Client: My target is a putative translation initiation inhibitor of the yjgF family, from Alphaproteobacteria: MTIDLIETAEAALPLGHYSQAAAHRGTLYLSGILPVALDGDTLAVRPFDEQVDLVLAHAGAILSKAGATVADIVKVSIYMTDISNWTSFDARYARFVGNHRPARAVIPVPALHHGFDVEIELIAAVKG

The starting binder is this nanobody: EVQLVESGGGLVQAGGSLRLSCVASGISLDYYYLAWYRQPPGNERDWVATIFGSYTAYADSVKGRFTVSRDNAKNTLYLQMNSLEPEDTATYYCWDLRYNIWGQGTLVTVSS

Predicted complex (target, then binder):
């Protein structure tokens, strides 16, 4: 079985030595997604809610490129620098996943790269 | 049942404008991941624009000329296409991430 590396210009391209996602044996592993603008700009740190929209939009583009949908998400890990943002994140996240209820963890962290406030990573099921 | 129906395509002269509509049924478009794609004759489907919450993004070939928007009261996604070029000739599709549903497409022909 091979490892398929996923790349799409519909999401922010990697800013380092990693792929947007890797698929192996029917499982898709997304890299941690920071709210980097589509053109790669890391200087504009947007309001938290806009950062959430951006990371979820990148996740959507990467899932689509891999032939997956929201219903295929197995696990979501969410890293926040300020846990008081939990309710605002949860409201937007719930609308993104709809009726689907994947496994989830919300993890407070001291800081994220470039001064961002939220990062997400996903595991999804895909055709191998 | 979720359905997406595109309309507003047609023949237009280069430099002209068109507004495409995508009407959704079975879902609310508020805070929904939606995108426009286009398929030029004899070619693969290309990404055009995405809208999700406050986020919008555009392919480089249409940036500055096309604008994606939505009207939640009409449950409709729009693509405003200005300064059209013959290279914009394609069938345009709207697409929904949650259900992986495509509309039937609407043909845009830009004559020189």
């Amino acid at each position: 079985m091979t490892i398929d590396l996923i790349e799409t210009a519909e999401a922010a391209l990697p800013l380092g030595h990693y792929s947007q996602a890797a698929a192996h044996r029917g499982t898709l592993y997304l890299s941690g997604i920071l709210p980097v603008a589509l053109d790669g700009d890391t200087l504009a740190v947007r309001p938290f809610d806009e950062q959430v929209d951006l990371v979820l939009a990148h996740a959507g583009a990467i899932l689509s490129k891999a032939g997956a949908t929201v219903a295929d998400i197995v696990k979501v890990s969410i890293y926040m620098t300020d846990i008081s943002n939990w309710t605002s994140f949860d409201a937007r996240y719930a609308r993104f996943v709809g009726n689907h209820r994947p496994a989830r963890a919300v993890i407070p962290v001291p800081a994220l790269h470039h001064g961002f406030d939220v990062e997400i990573e996903l595991i999804a099921a895909v055709k191998g | 049942e979720v359905q997406l129906v595109e309309s507003g395509g047609g023949l237009v002269q280069a430099g002209g404008s068109l507004r495409l509509s995508c009407v959704a049924s079975g879902i609310s478009l508020d805070y929904y991941y939606l995108a426009w794609y286009r398929q030029p004759p004899g070619n693969e489907r290309d990404w055009v624009a995405t809208i999700f919450g406050s986020y919008t993004a555009y392919a480089d070939s249409v940036k500055g000329r096309f604008t994606v928007s939505r009207d939640n009261a009409k449950n409709t996604l729009y693509l405003q296409m200005n300064s059209l070029e013959p290279e914009d000739t394609a069938t345009y599709y709207c697409w929904d991430l949650r259900y992986n549903i495509w509309g039937q497409g609407t043909l845009v022909t830009v004559s020189s």

Where does it sit?

Consultant: Mainly on the target's helices, around D53, L56, A57, G60, R95 and F96, with its framework reaching the target's loop residues E10 and L38. Numbering is sequential along each chain and follows no antibody scheme. All structures are computed, and each effect comes from comparing predicted interfaces rather than from measurement.

Client: Is binding gained or reduced with the binder edits F52Y, L97M and R98D?

Consultant: Greatly reduced, by prediction. In the starting binder, F52 and L97 both lean on target F96, while R98 hydrogen-bonds to the backbone of target R95. The variant has no reliable placement. Disturbing that hydrophobic patch may contribute, but no single edit can be blamed.

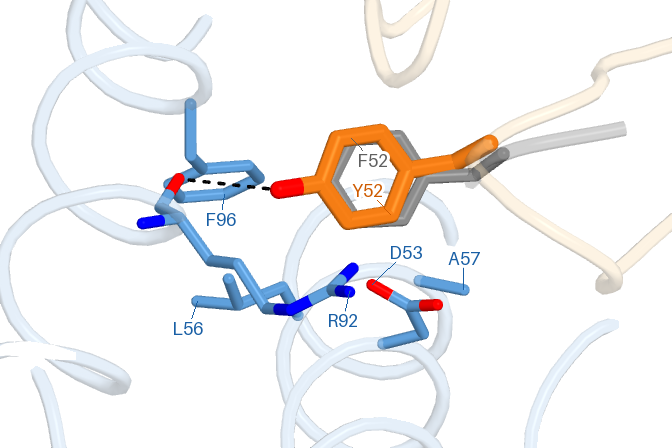
F52Y beside target D53, L56, A57 and F96, with the old side chain gray, the new one orange and target residues blue. These views use one predicted model apiece and draw its polar contacts as dashes; only those that persist from model to model count as bonds in the text.

Client: Would a design with D30E and F52Y outcompete the start?

Consultant: No, it is predicted to lose. Binder D30 forms a salt bridge with target R95, and glutamate lengthens that side chain, while tyrosine brings a hydroxyl into largely nonpolar surroundings. Either could matter, as the new contacts are uncertain.

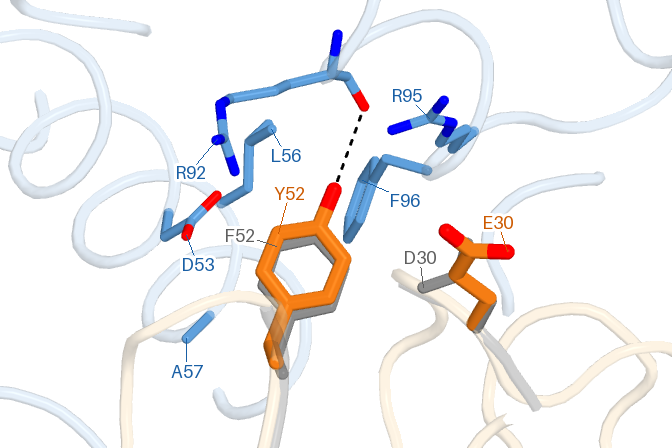
F52Y and D30E with target D53, L56, R95 and F96.

Client: Can G53K, Y55W, W95Y and R98E together out-bind the start?

Consultant: No, they fall far short in the predictions. Binder G53 grazes target D53, Y55 covers target L54 and A57, and W95 rests on target S64. Added bulk in CDR2 may crowd the helix, though no dependable pose shows it.

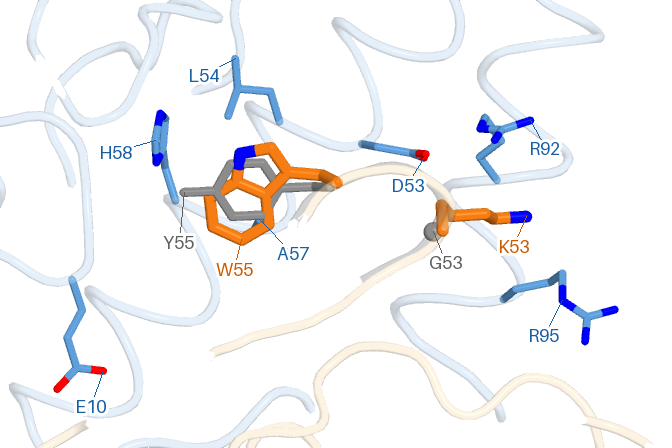
Y55W and G53K, overlaid on the earlier pose, near target D53, L54 and A57.

Client: Is the interaction likely to be reinforced by L29I and D30E?

Consultant: No, it is expected to be undermined. Binder L29 has no steady contact, so suspicion falls on altering the salt bridge to target R95. However, D30E again has company, and the variant's placement is unresolved.

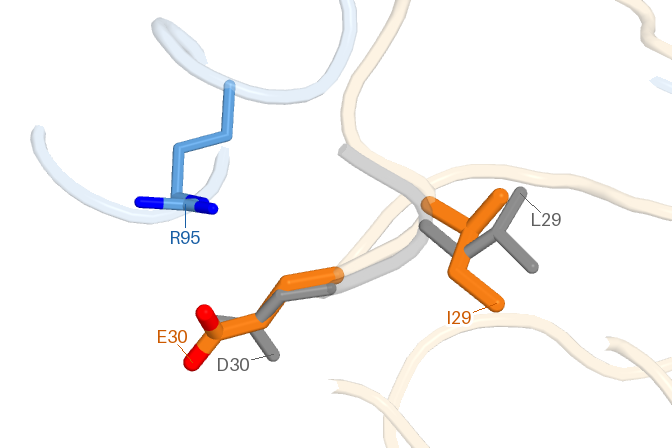
D30E and L29I, overlaid on the earlier pose, near target R95.

Client: What is your verdict on S54I with R98G: help, hindrance or neither?

Consultant: A predicted hindrance. Binder S54 hydrogen-bonds to target D53 through both backbone and side chain. Isoleucine lacks the hydroxyl, and glycine may loosen CDR3. Both are inferences, since no clear pose emerges.

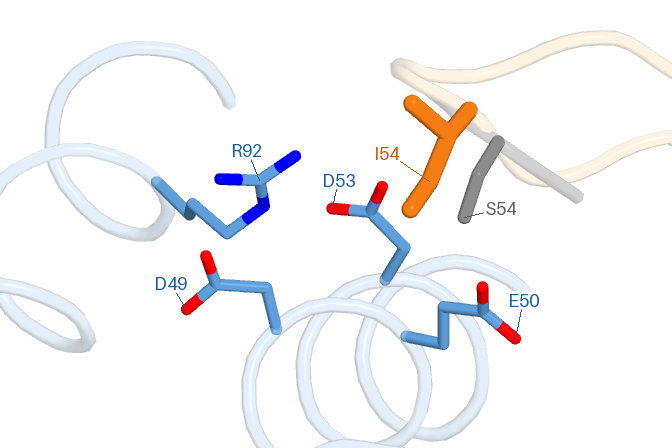
S54I with target D49, E50, D53 and R92.

Client: Is binding gained or reduced with Y31F, A57E, Y58F and L97P?

Consultant: Modelled binding is reduced. Binder Y31 gives up the hydroxyl that can bond to target D53, and proline replaces a leucine nestled against target G60, V70 and F96. The other two positions only skim target L38. Where the new side chains settle is unclear.

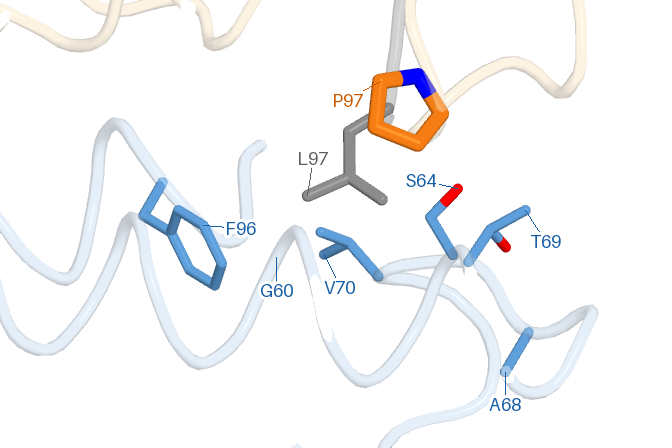
L97P, overlaid on the earlier pose, near target G60, V70 and F96.

Client: Would a design with F52S and A57G outcompete the start?

Consultant: Yes, it is predicted to, and it becomes the current lead. Binder S52 keeps only target A57 from the phenylalanine's contacts, and G57, like the alanine, just brushes target L38. Elsewhere, binder Y55, L97 and R98 gain packing against target D53, T69 and G98 respectively. Smaller side chains may let the loops settle differently, but the credit belongs to the pair.

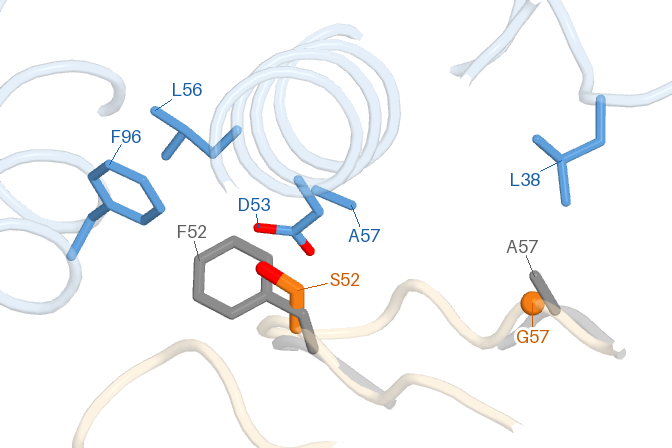
F52S and A57G with target L38, D53, L56, A57 and F96.

Client: Can Y33R, Y55W and R98K out-bind the current lead?

Consultant: No, computed binding falls far short. Binder Y33 lies over target A57 and G60 and bonds to the backbone of target A61, a surface offering arginine no countercharge. The other edits alter residues that have just gained packing. No trustworthy pose separates these explanations.

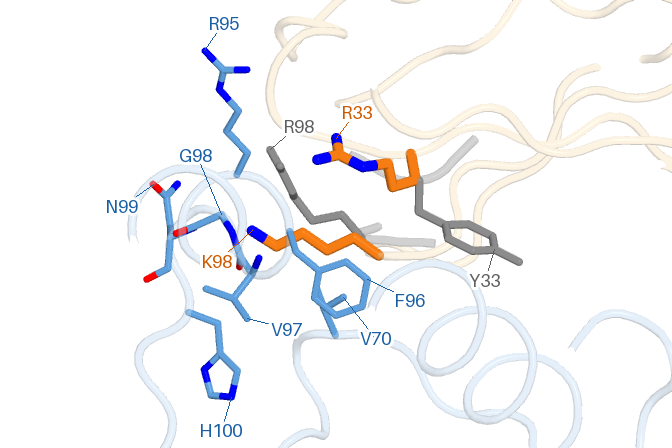
Y33R and R98K, overlaid on the earlier pose, with target V70, F96 and G98.

Client: Are S52G, G53R and N100F likely to reinforce the interaction?

Consultant: No, they are expected to undermine it severely. Glycine removes the side chain touching target A57, arginine adds bulk beside target D53, and phenylalanine replaces a small polar residue on target T69. Poor fit is plausible, though the new arrangement is undetermined.

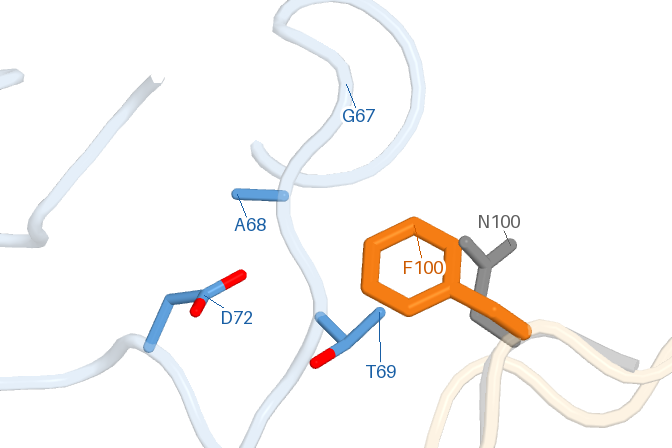
N100F, overlaid on the earlier pose, near target A68, T69 and D72.

Client: Do Y31D, S52F and R98Q help, hinder or do neither?

Consultant: They help, by prediction, and all carry forward into the current lead. Binder Y31 hardly reaches target R95 by this stage, whereas D31 packs against it and forms a salt bridge. The restored F52 covers target D53, L56 and F96. Binder Q98 keeps contact with target V70 and bonds to the backbone of target F96.

Binder Y33 and W47 also gain contacts, while N100 leaves target T69. Charge pairing beside hydrophobic packing plausibly explains the gain, although no edit is isolated.

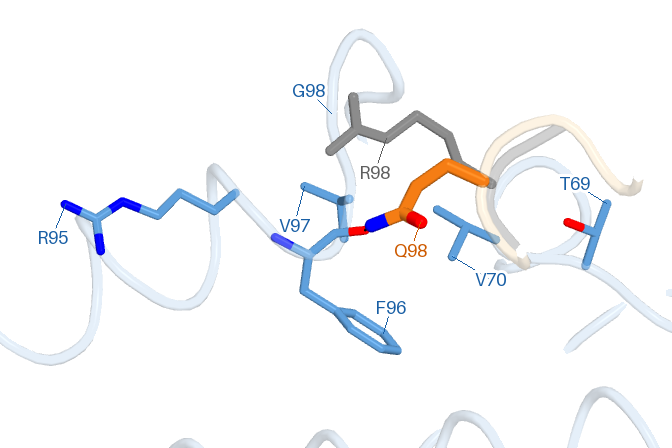
R98Q with target V70, R95, F96 and G98.

Client: Is binding gained or reduced with Y33F, F52P, S54Y and L97T?

Consultant: Sharply reduced, as modelled. Binder Y33 loses the hydroxyl that reaches the target backbone at A57 and A61, and a large ring replaces the serine holding target D53. Binder F52 and L97, both on target F96, shrink. With so much altered, no convincing pose remains.

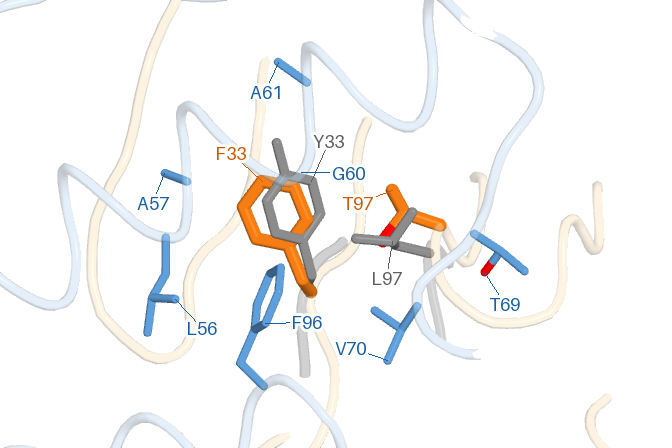
L97T and Y33F, overlaid on the earlier pose, with target A57, G60, V70 and F96.

Client: Would D30E, Y32N, Y33L and Y99D outcompete the current lead?

Consultant: Yes, the predictions suggest so, and this design takes over as the current lead. Binder L33 keeps only the packing on target A57, giving up the tyrosine's hydrogen bonds. Positions 30, 32 and 99 make no steady contact before or after, so D30E now has no salt bridge to disturb. The contacts don't explain the improvement.

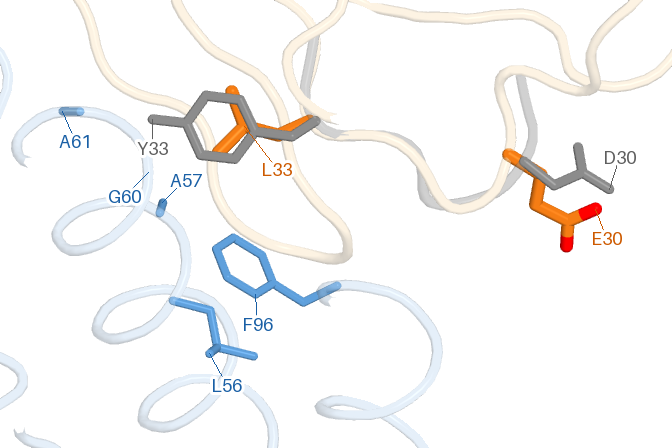
Y33L and D30E with target A57, G60, A61 and F96.

Client: Can L33D, S54H, Y55V and W95E out-bind that design?

Consultant: No, they are predicted to fall far short. Acids replace the binder's hydrophobic contacts with target A57 and S64, and burying charge is costly. The serine and tyrosine gripping target D53 go too. The variant cannot be placed reliably, so these remain possible causes.

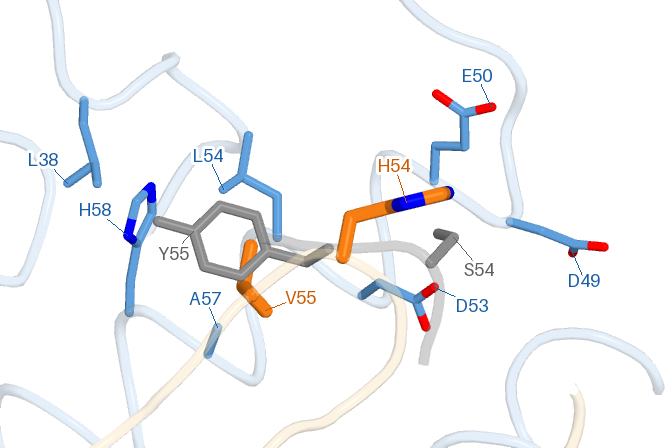
Y55V and S54H with target E50, D53, L54 and A57.

Client: Is the interaction likely to be reinforced by D31G and G57L?

Consultant: No, the modelled interaction weakens. Binder L57 gains packing on target L38 and L54, Y55 trades target A57 for E50, and Q98 adds packing on target F96. But binder G31 loses the salt bridge and scarcely meets target R95. Either that loss or the CDR2 rearrangement may outweigh the extra packing.

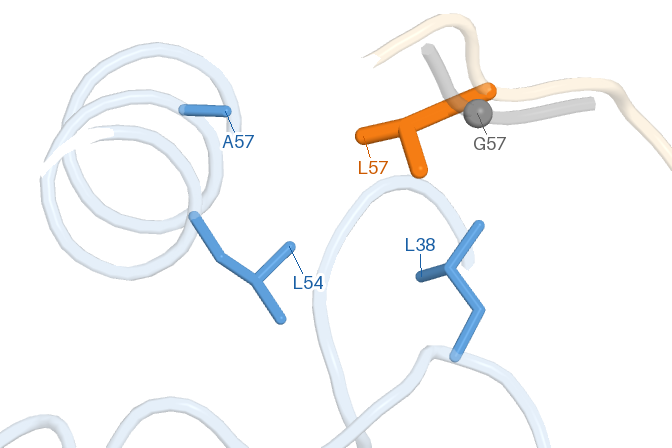
G57L with target L38, L54 and A57.

Client: What is your verdict on G57A with Y58T?

Consultant: A hindrance to predicted binding. Binder A57 presses on target L38, which glycine only grazes, and position 58 stays marginal. Filling this space again brings no net gain, though losing the tyrosine could equally be responsible.

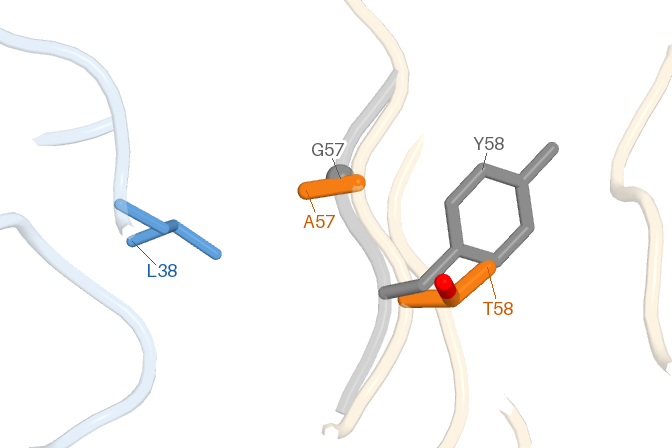
G57A and Y58T beside target L38.

Client: Is binding gained or reduced with L33Y, F52M, G57P and L97F?

Consultant: Heavily reduced, in the computed comparison. Tyrosine at binder position 33 serves in earlier leads, so the likelier causes are reshaping F52 and L97 around target F96, or stiffening CDR2 with proline. There is no settled pose to decide.

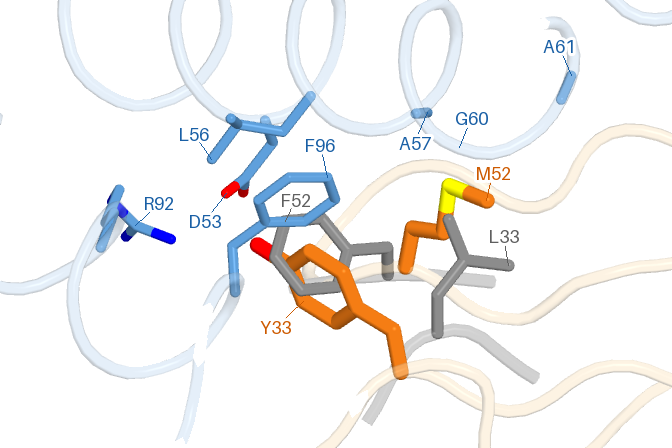
F52M and L33Y with target D53, L56, A57 and F96.

Client: Would G53E, Y55R and G57D outcompete the current lead?

Consultant: No, that design is expected to lose badly. It removes the binder's ring from target D53, L54 and A57, and puts glutamate near target D53, where like charges may repel. Its own contacts are uncertain.

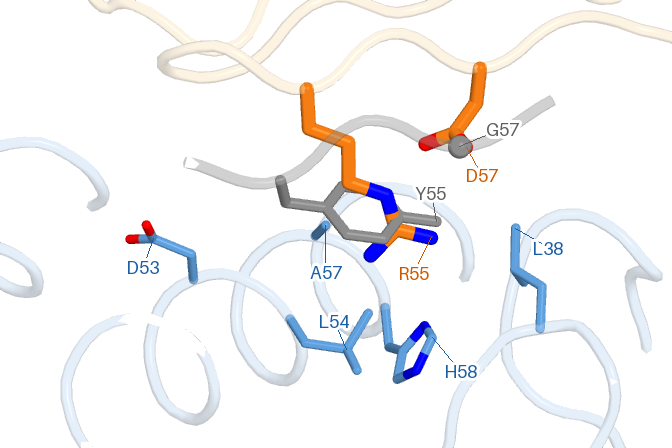
Y55R and G57D with target L38, D53, L54 and A57.

Client: Can Y55N with G57D out-bind the current lead?

Consultant: No, predicted binding falls far short, even with binder G53 intact. Asparagine probably cannot replace the tyrosine's broad packing, and aspartate brings charge near the nonpolar target L38. Neither edit is isolated, and no firm placement results.

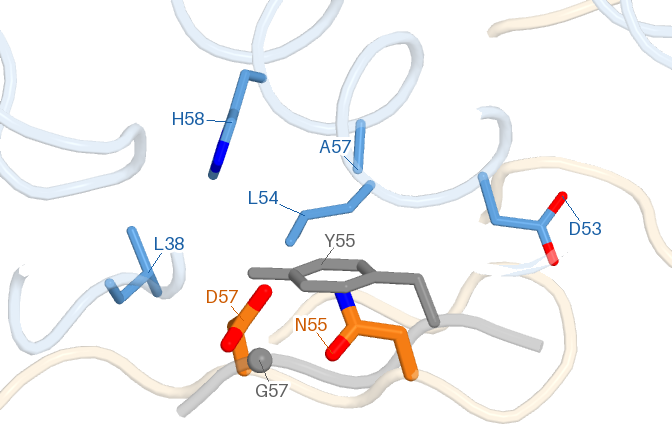
Y55N and G57D with target L38, D53, L54 and A57.

Client: Are L29I and D31Y likely to reinforce the interaction?

Consultant: No, it is predicted to stay about as it is, so the current lead stands. Binder position 29 still makes no steady contact. Binder Y31 loses the salt bridge but stays against target R95, suggesting that a ring lying along arginine can substitute for charge pairing.

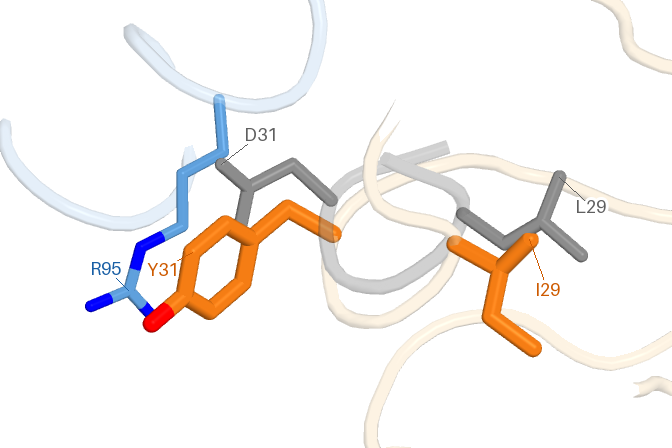
D31Y and L29I with target R95.

Client: Which design is best overall?

Consultant: The one carrying D30E, Y31D, Y32N, Y33L, A57G, R98Q and Y99D, with F52 restored. Its interface is confidently modelled, and its predicted binding is far better than the start's: EVQLVESGGGLVQAGGSLRLSCVASGISLEDNLLAWYRQPPGNERDWVATIFGSYTGYADSVKGRFTVSRDNAKNTLYLQMNSLEPEDTATYYCWDLQDNIWGQGTLVTVSS

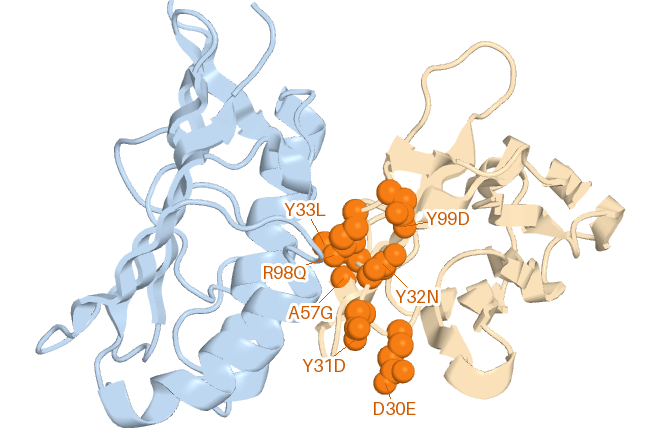
The final complex, with the target pale blue, the binder pale orange and side chains that differ from the start as orange spheres.

Client: What does this target want from a binder?

Consultant: The predictions favor hydrophobic cover on its helices, edged with polar contacts. Binder F52 and L97 flank target F96, although serine at 52 also appears in an improved design. An aromatic Y55 covers target D53, L54 and A57, while a small hydroxyl-bearing S54 bonds to target D53. Binder position 31 suits aspartate or tyrosine against target R95, position 33 leucine or tyrosine over target A57, and position 98 glutamine reaching the target backbone at F96. The framework's Y37 and W47 hold target E10, but no design varies them.

The predictions disfavor designs that enlarge binder G53 or G57, replace S54, Y55, W95 or L97, or put charge at position 33. These edits all come in combinations, so each warning is less certain for a single position than for the whole design.